The target is glycosyltransferase family protein 64 C3 from Arabidopsis thaliana, possibly a single domain of it: DPDPCDATNQREFQKLRSDQITVLINGYSEYRIPLLQTIVASYSSSSIVSSILVLWGNPSTPDQLLDQLYQNLTQYSPGSASISLIQQSSSSLNARFLPRSSVDTRAVLICDDDVEIDQRSLEFAFSVWKSNPDRLVGTFVRSHGFDLQGKEWIYTVHPDKYSIVLTKFMMMKQDYLFEYSCKGGVEMEEMRMIVDQMRNCEDILMNFVAADRLRAGPIMVGAERVRDWGDARNEEVEERVRDVGLSSRRVEHRKRRGNCIREFHRVMGKMPLMYSYGKVVNSVGEQGLCRKAGKLVFCDRD

The starting binder is a nanobody: QVQLQESGGGLVQPGGSLRLSCAASGFTFSDYWMSWVRQAPGEGREWVSDISGSGGYTYYADSVKGRFTIARDNVKNTLYLLMDSLKSDDTAVYYCARELYYDSYGEGYFDYWGQGTQVTVSS

Co-folded model of the target and the binder:
């Protein structure tokens, strides 16, 4: 309701809480509400989570359903984190990055309503972020690339490098909310309009913002247990999600996201995305050690 | 309440043309990507084409590229599929569907579907 870009709402980094995070999680589909409730309960049980803001993006959802959702979120979430349900006035994906005066932590976690991650891995990701507060830190990554035959930028996966963290799990400095939503003048306005036109690619645009500001790539962190319910390759995906011509949709999705990369490049006049290499894991072991039968042994021994 | 109603199907000979229509109501049509999806007898559903809310972006499955054209009229709240050079392989029930949202793996889904219109291509 207040202007989210009012400069008085942008608090200094040093005055924000350093010991906890705020979780911003999108919801839209009524069919995913049971999963959303599970995910919120899981985050709420972590001592590093100060608050959870559920951003409900479907304006057509009946008020009675939203009231029941809010009651369930608070009733079935056992932790001390405060939980808010915010009904957004539109389904714009840009709205997930609006600054909010209630966010009082240095770090925010941007996440989707279809990914579960275990507590230890969440805490590890936060530890990595605290050592690298200007970087985007996440568990799901992709890459930009240049297709020499088509002479165009593409959205892809490389086996040995990455440049894009997905909003399935993206931990970042709160400042990036203001950078994305409030700054960058006419260029950012045009790029946010592209996100609205595509109904996609807000995650890619945030990666452009962070890379351009920092001149460094994101950081991938490993997780011990992660479940991605939105990936059709997981056999536990709901029947309704699996019912749409998946192979053709994967190709269209990659083309649409590739088109976003090309459009953002055109508007900015440069390619700020930078590659990162390697995955940070929660393990301190000697090089050449393998886990066999629960023990660390040298990989060439039994 | 969201409603989608297809029309324009029928029997046509190979090489022929058809125009499918989908009348939309109960939502702000221009805000949503719309798709055509088809299902041949005994087969799973196959995504055919989609179009952005404004109409500025279109995509096609390889099997129909160059032969089919997706279009929309945001004043009349109507989605179209212009099908040329029809082949027997195009025989299917054609559905119009509204895209709900698009996750980062591209496995977005459709929250509302029409009842379908039958297209039959036979000599």
């Amino acid at each position: 309701d207040p202007d989210p870009c009012d400069a008085t709402n942008q608090r200094e980094f040093q005055k924000l809480r350093s010991d906890q995070i705020t979780v911003l999680i999108n919801g839209y589909s009524e069919y995913r509400i049971p999963l959303l409730q599970t995910i919120v309960a899981s985050y709420s049980s972590s001592s590093i989570v100060s608050s959870i803001l559920v951003l409900w993006g479907n304006p057509s959802t009946p008020d009675q359903l939203l009231d029941q959702l809010y009651q369930n979120l608070t009733q079935y979430s056992p932790g001390s984190a405060s939980i808010s349900l915010i009904q957004q006035s539109s389904s714009s994906l840009n709205a997930r990055f609006l600054p909010r005066s209630s966010v009082d932590t240095r770090a925010v976690l941007i996440c989707d309503d279809d990914v579960e991650i275990d507590q230890r891995s969440l805490e590890f990701a936060f530890s990595v972020w605290k050592s690298n507060p200007d970087r985007l830190v996440g568990t799901f990554v992709r890459s930009h690339g240049f297709d020499l035959q088509g002479k165009e930028w593409i959205y892809t996966v490389h086996p040995d490098k990455y440049s894009i963290v997905l909003t399935k799990f993206m931990m970042m400095k709160q400042d990036y909310l203001f950078e994305y939503s409030c700054k960058g003048g006419v260029e950012m306005e045009e790029m946010r309009m592209i996100v609205d036109q595509m109904r996609n690619c807000e995650d890619i645009l945030m990666n452009f913002v962070a890379a351009d500001r920092l001149r460094a790539g994101p950081i991938m962190v490993g997780a011990e247990r992660v479940r991605d319910w939105g990936d059709a390759r997981n056999e536990e995906v709901e029947e309704r999600v699996r019912d749409v011509g998946l192979s053709s949709r994967r190709v269209e999705h990659r083309k649409r996201r590739g088109n976003c990369i090309r459009e953002f490049h055109r508007v900015m006049g440069k390619m700020p995305l930078m590659y990162s290499y390697g995955k940070v894991v929660n393990s301190v072991g000697e090089q050449g050690l393998c886990r066999k039968a629960g023990k660390l042994v040298f990989c060439d021994r039994d | 309440q969201v409603q989608l109603q297809e029309s324009g199907g029928g029997l046509v000979q190979p090489g022929g043309s058809l125009r499918l229509s989908c009348a939309a109501s109960g939502f702000t049509f221009s805000d949503y990507w719309m798709s055509w999806v088809r299902q041949a007898p005994g087969e799973g559903r196959e995504w055919v084409s989609d179009i952005s809310g404004s109409g500025g972006y279109t995509y096609y499955a390889d099997s129909v590229k160059g032969r089919f054209t997706i279009a929309r009229d945001n004043v009349k709240n109507t989605l179209y599929l212009l099908m040329d050079s029809l082949k027997s392989d195009d025989t299917a029930v054609y559905y119009c569907a509204r895209e709900l949202y698009y996750d980062s793996y591209g496995e977005g889904y459709f929250d509302y579907w029409g009842q379908g219109t039958q297209v039959t291509v036979s000599s």

Numbering runs sequentially along each chain and follows no antibody scheme. Every structure here, and every gain, loss or lack of change in binding, is a computational estimate rather than a measurement.

The site centres on a charged helical stretch of the target bearing Arg249, Glu252, Lys255 and Arg256. Binder Asp50 and Glu99 form salt bridges with those arginines, while binder Tyr59 lies along the helix. Binder Trp33 and Tyr57 cover target Met198, and binder Phe110 and Trp113 rest on target Val244. The tip of CDR3 reaches a polar region around target Lys168.

We begin with p.Tyr102Phe + p.Tyr105Ser, both in CDR3, for which predicted binding is slightly reduced. Binder Phe102 still lies against target Arg249, His253 and Arg256, but lacks the hydroxyl that hydrogen-bonded to target Glu252. Binder Ser105 only grazes its surroundings, where the tyrosine covered target Phe140, Arg142, Lys168 and Asp228. Either loss could be responsible, and the start remains the running best.

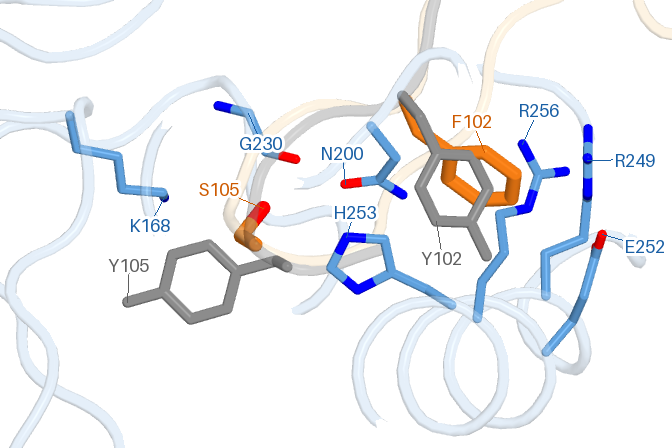
The p.Tyr102Phe + p.Tyr105Ser edits, with old side chains gray, new ones orange and target residues, including Lys168, Glu252 and Arg256, blue. Only one of the repeated predictions is pictured each time, with dashes for its possible hydrogen bonds; some don't hold up in repeat predictions, and the text doesn't count them.

With p.Tyr105Ser + p.Glu107Trp, predicted binding is essentially unchanged. Binder position 105 again loses its ring contacts, while position 107 trades a salt bridge with target Arg250 for a hydrogen bond to target Asp231 and contact with Leu246. Gains and losses may roughly cancel, and neither edit is kept.

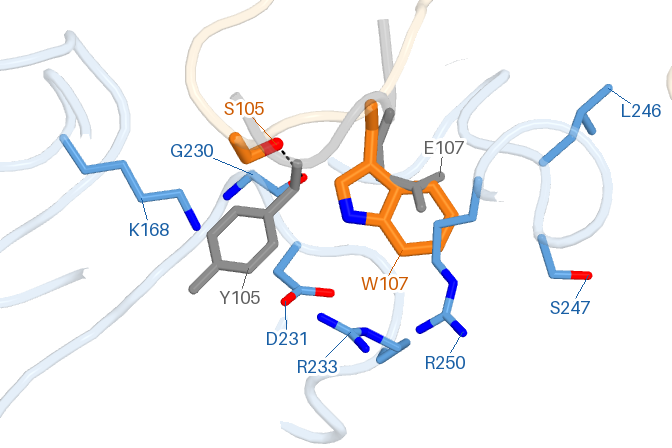
The p.Tyr105Ser + p.Glu107Trp edits, with target Lys168, Asp231, Leu246 and Arg250.

The mutant p.Asp50Gly + p.Tyr105Ser is predicted to diminish binding. Binder Asp50, in CDR2, pairs with target Arg249 and Arg256, whereas glycine makes no lasting contact. Since the serine edit also occurs in the milder mutants above, the missing carboxylate is the likelier cause: its salt bridges seem worth more than any repulsion from nearby target Glu252. The start stands.

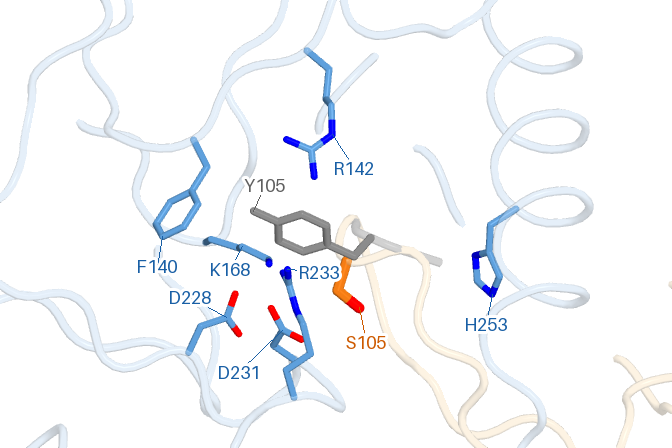
The p.Tyr105Ser edit, with target Phe140, Arg142, Lys168 and Asp228.

For p.Gly53Tyr + p.Tyr105Ser, predicted binding is sharply reduced. Binder Gly53, in CDR2, has no stable target contact to lose, and the mutant cannot be placed reliably on the target, so contacts offer no explanation. The loop may need glycine's small size or backbone freedom. The mutant is dropped.

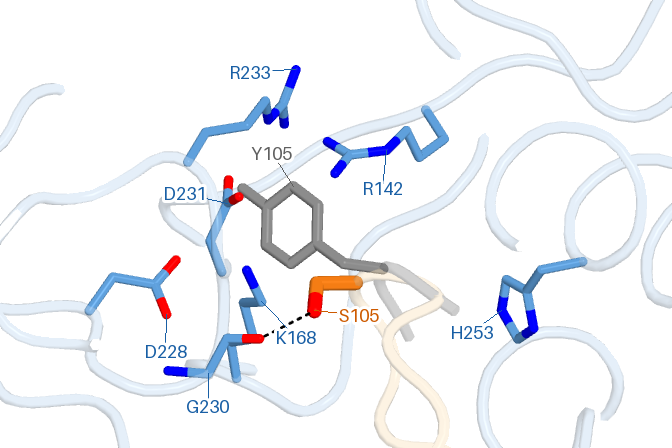
The p.Tyr105Ser edit, with target Arg142, Lys168, Asp228 and Asp231.

The pair p.Ser104Arg + p.Tyr105Ser is predicted to boost binding slightly. Binder Ser104 merely rested on target Leu166. The arginine forms salt bridges with target Glu202 and Asp203 and a hydrogen bond to Thr167, though it also approaches target Arg96 and Arg257, whose like charges may limit the gain. Binder Ser105 now hydrogen-bonds to target Lys168 and the Gly230 backbone, so both edits may contribute. This becomes the running best.

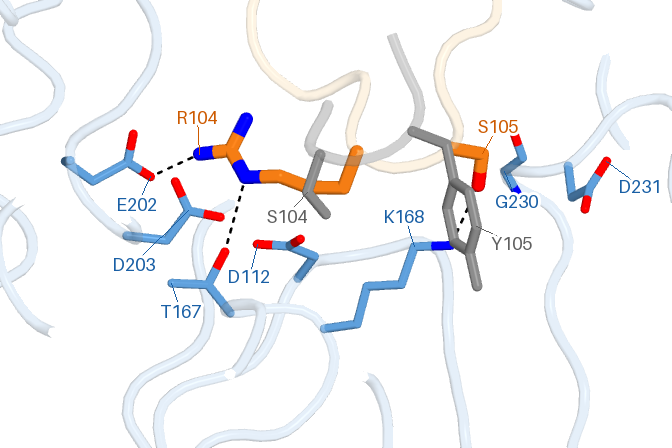
The p.Ser104Arg + p.Tyr105Ser edits, with target Thr167, Lys168, Glu202, Asp203 and Gly230.

On that background, p.Arg104Ser + p.Glu107Tyr reduces predicted binding. Binder Ser104 no longer reaches target Glu202 and Asp203. Binder Tyr107 leans on target Asp243, giving up glutamate's salt bridge to target Arg250 and hydrogen bond to the Ser247 backbone. Lost charge pairing at either position could account for the drop, and neither edit is retained.

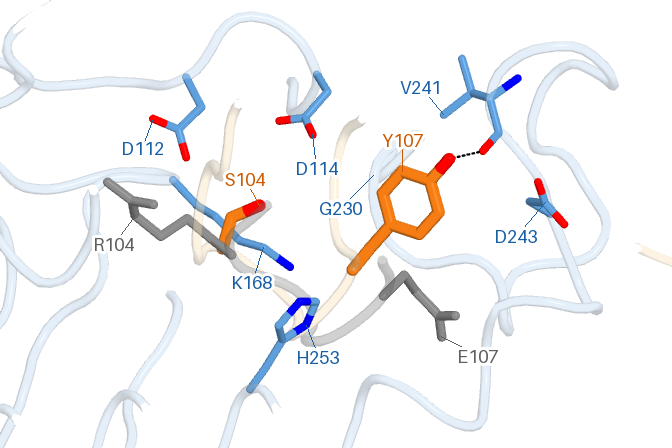
The p.Arg104Ser + p.Glu107Tyr edits, with target Asp112, Lys168 and Asp243.

The single edit p.Ser105Asp is predicted to diminish binding. In place of serine's hydrogen bonds, binder Asp105 makes salt bridges with target Arg142, Lys168 and Arg233, but it also sits near target Asp228 and Asp231. Elsewhere, binder Asp50 loses its salt bridge to target Arg249. In a patch of mixed charge, repulsion and knock-on changes can plausibly outweigh new ion pairs. The running best keeps its serine.

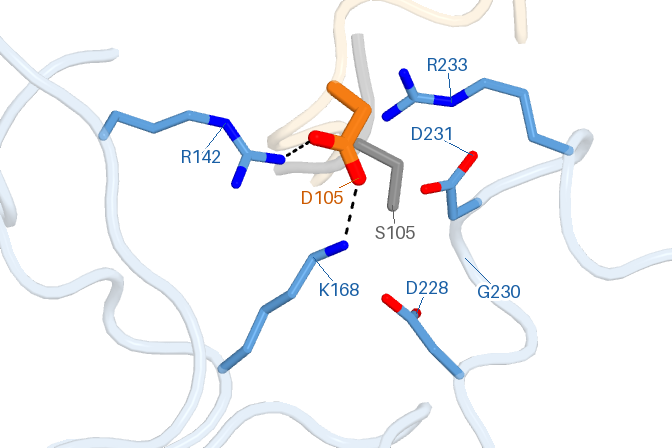
The p.Ser105Asp edit, with target Arg142, Lys168, Asp228, Asp231 and Arg233.

With p.Ser105Asp + p.Gly106Lys, predicted binding is slightly reduced. The binder shifts, and its Asp105 pairs with target Arg142. Where binder Gly106 hardly met the target, lysine forms a salt bridge with target Asp112 and uses its backbone to hydrogen-bond to target Arg32 and Asp231. Binder Asp50 again loses its pairing with target Arg249. Compared with aspartate alone, the lysine appears to recover some ground, but too little to displace the running best.

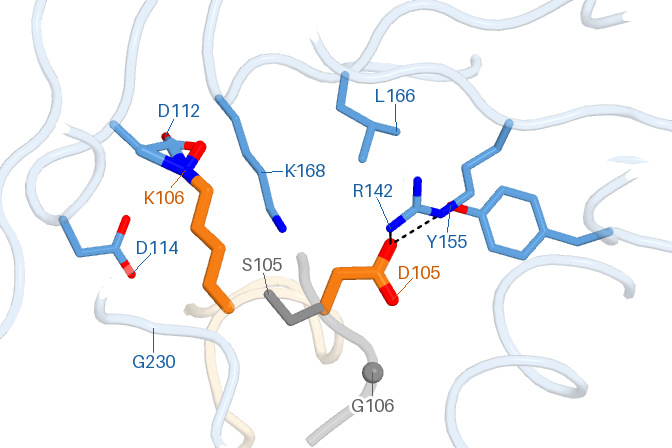
The p.Ser105Asp + p.Gly106Lys edits, with target Asp112, Asp114, Arg142 and Lys168.

Further along CDR3, p.Tyr109Trp slightly improves predicted binding. Binder Tyr109 hydrogen-bonded to the backbone of target Gly230 and lay against the target loop from Asp243 to Gly245. Tryptophan settles against target Arg32 instead. A broad indole ring is a good partner for arginine, which may explain a gain that the sparser contacts would not suggest. The edit joins Arg104 and Ser105 in the running best.

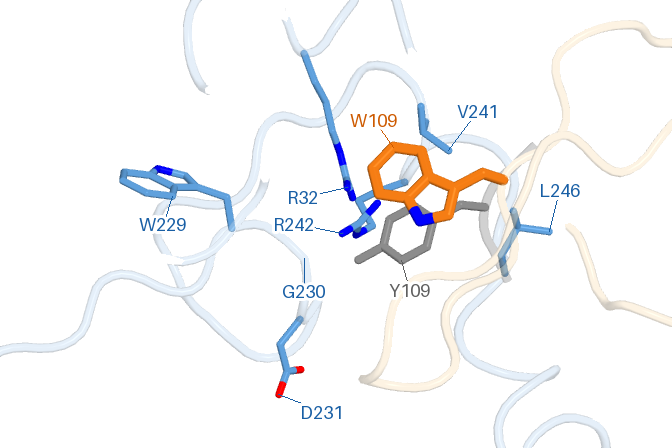
The p.Tyr109Trp edit, with target Arg32, Gly230 and Arg242.

The combination p.Arg104Ser + p.Gly108Ala + p.Trp109Tyr is predicted to diminish binding. Binder Ala108 sits against target Arg249, which glycine only brushed. However, binder Ser104 exchanges arginine's salt bridges for a hydrogen bond to target Asp112, and binder Tyr109 scarcely reaches target Arg32. The alanine's effect cannot be separated from those of the two reversions, and the mutant is set aside.

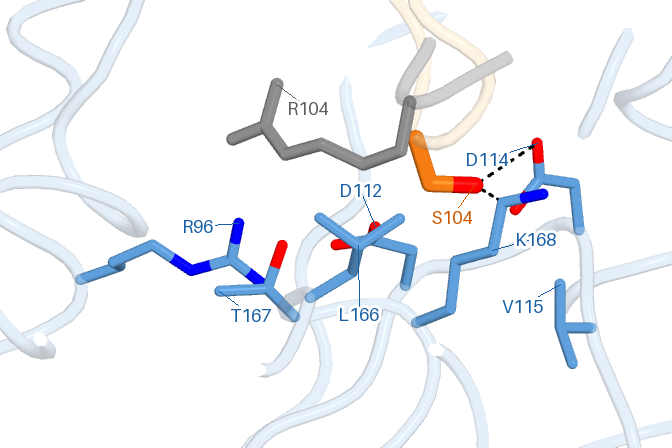
The p.Arg104Ser edit, with target Asp112, Leu166, Thr167 and Lys168.

For p.Tyr59Trp + p.Arg104Ser + p.Trp109Tyr, predicted binding is greatly reduced. In CDR2, binder Trp59 still covers target Glu252, Lys255 and Arg256 but loses the hydrogen bond to Asn259. Binder Ser104 falls back on target Leu166, and binder Tyr109 finds no lasting partner. The drop exceeds that of the previous mutant, which shares these reversions, suggesting that the bulkier ring fits poorly against the helix. Nothing is carried forward.

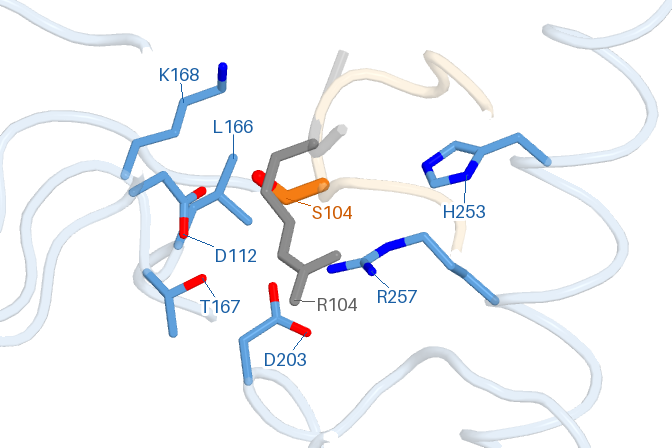
The p.Arg104Ser edit, with target Leu166, Lys168, Asp203 and Arg257.

The mutant p.Tyr101Arg + p.Arg104Ser + p.Trp109Tyr leaves predicted binding about unchanged. Binder Arg101, in CDR3, preserves tyrosine's contact with target Tyr28, although near the like charge of target Arg96. Binder Arg104's salt bridges are gone, but binder Tyr109 now hydrogen-bonds to target Arg32, Arg240 and Arg242, and the binder backbone gains hydrogen bonds to target Arg199 and Arg250. These may compensate for the reversions. The running best holds.

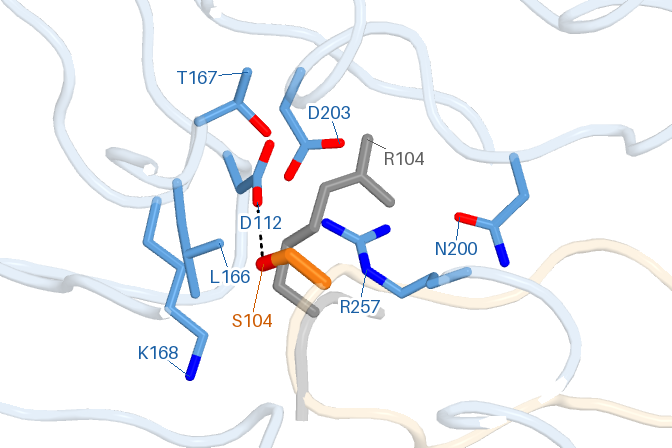
The p.Arg104Ser edit, with target Asp112, Leu166, Lys168 and Asp203.

With p.Arg104Ser + p.Glu107Gln + p.Trp109Tyr, predicted binding is reduced. Glutamine keeps the size of binder Glu107 without its charge, and the salt bridge to target Arg250 disappears, along with those from binder Arg104. A hydrogen bond from binder Tyr109 to target Arg32 apparently does not make up for them. The reversions obscure glutamine's own share, and the edits are discarded.

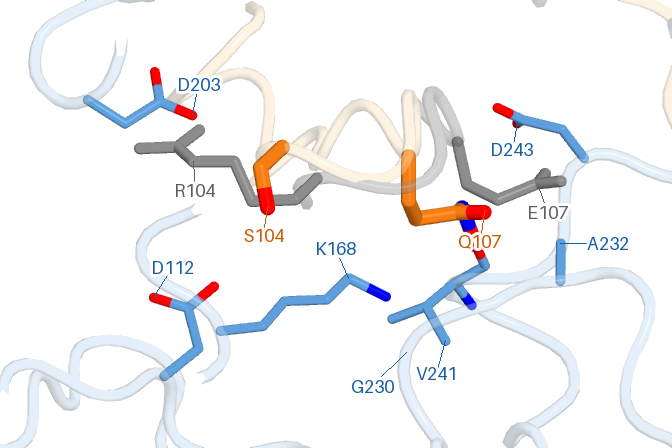
The p.Arg104Ser + p.Glu107Gln edits, with target Lys168, Asp203, Ala232 and Asp243.

The combination p.Asp50Glu + p.Arg104Ser + p.Trp109Tyr is predicted to diminish binding severely. Binder Glu50 retains the salt bridges to target Arg249 and Arg256 and no longer touches Glu252. Binder Ser104 rests on target Leu166, and binder Tyr109 hydrogen-bonds to target Arg32 and Gly230. These contacts do not explain so large a fall. Comparison with other mutants bearing the same reversions hints that the longer acid is poorly tolerated. The running best is unaltered.

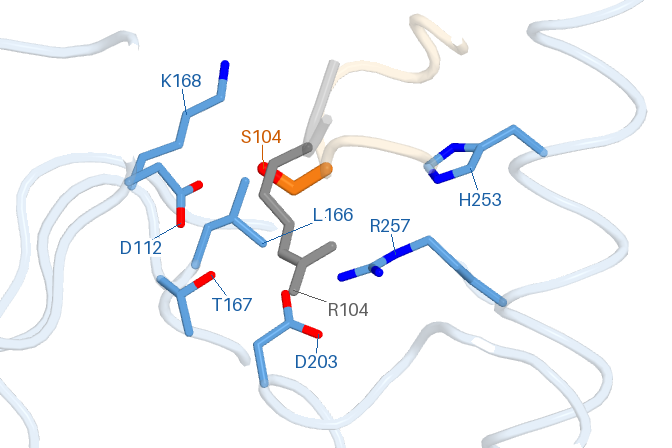
The p.Arg104Ser edit, with target Leu166, Thr167, Asp203 and His253.

For p.Tyr59Phe + p.Arg104Gly + p.Ser105Asp + p.Gly106Lys, predicted binding is improved. The binder changes pose, and its Phe59, lacking tyrosine's hydrogen bond, nestles against target Met198, Lys255, Arg256 and Asn259. Binder residues 104 to 106 now only skim the target, surrendering the contacts around target Lys168 and Asp203, and binder Asp50 loses its bridge to target Arg249. In return, binder Tyr57 gains contact with target Gln197 and Glu263. Target Lys255 hydrogen-bonds to the backbone of binder Tyr60 and is no longer close to binder Lys65. The benefit may come from this reseating around CDR2, though no single edit can be credited. All four are kept.

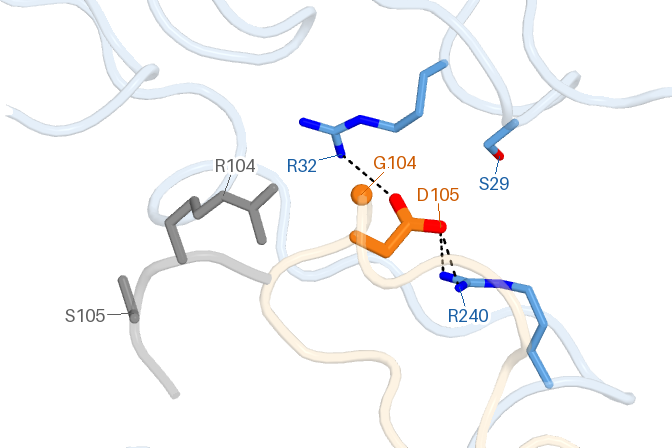
The p.Arg104Gly + p.Ser105Asp edits, with the old binder laid onto the new pose and target Ser29, Arg32 and Arg240 drawn.

That mutant is the best design overall: QVQLQESGGGLVQPGGSLRLSCAASGFTFSDYWMSWVRQAPGEGREWVSDISGSGGYTFYADSVKGRFTIARDNVKNTLYLLMDSLKSDDTAVYYCARELYYDGDKEGWFDYWGQGTQVTVSS

Relative to the start it carries p.Tyr59Phe + p.Ser104Gly + p.Tyr105Asp + p.Gly106Lys + p.Tyr109Trp. Its predicted binding is greatly improved, and its interface is modelled with confidence.

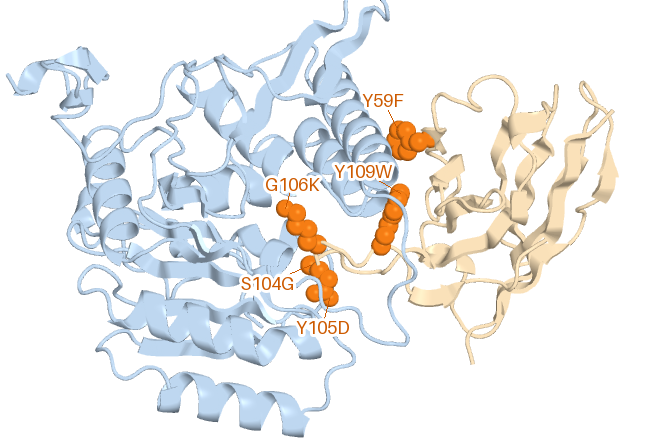
The whole final complex, with the target pale blue, the binder pale orange and side chains that differ from the start as orange spheres.

For this target, the predictions favor aromatic side chains arranged around an acidic centre. Binder Trp33, Tyr57 and Phe59 cover target Met198 and its neighbours, binder Trp109, Phe110 and Trp113 gather on target Val244, and binder Tyr101 and Tyr102 engage target Arg199, Ser91, Tyr28 and Leu93. Binder Asp50 and Glu99 pair with target Arg256, and binder Asp62 with target Lys255. What suits the CDR3 tip depends on the pose: binder Arg104 and Glu107 appear useful in the earlier one, whereas residues 104 to 106 make little contact in the final one, and Asp105 is unfavorable when introduced alone. The predictions argue against glycine or glutamate at binder position 50, tyrosine at 53 and tryptophan at 59, though each was seen only alongside other edits.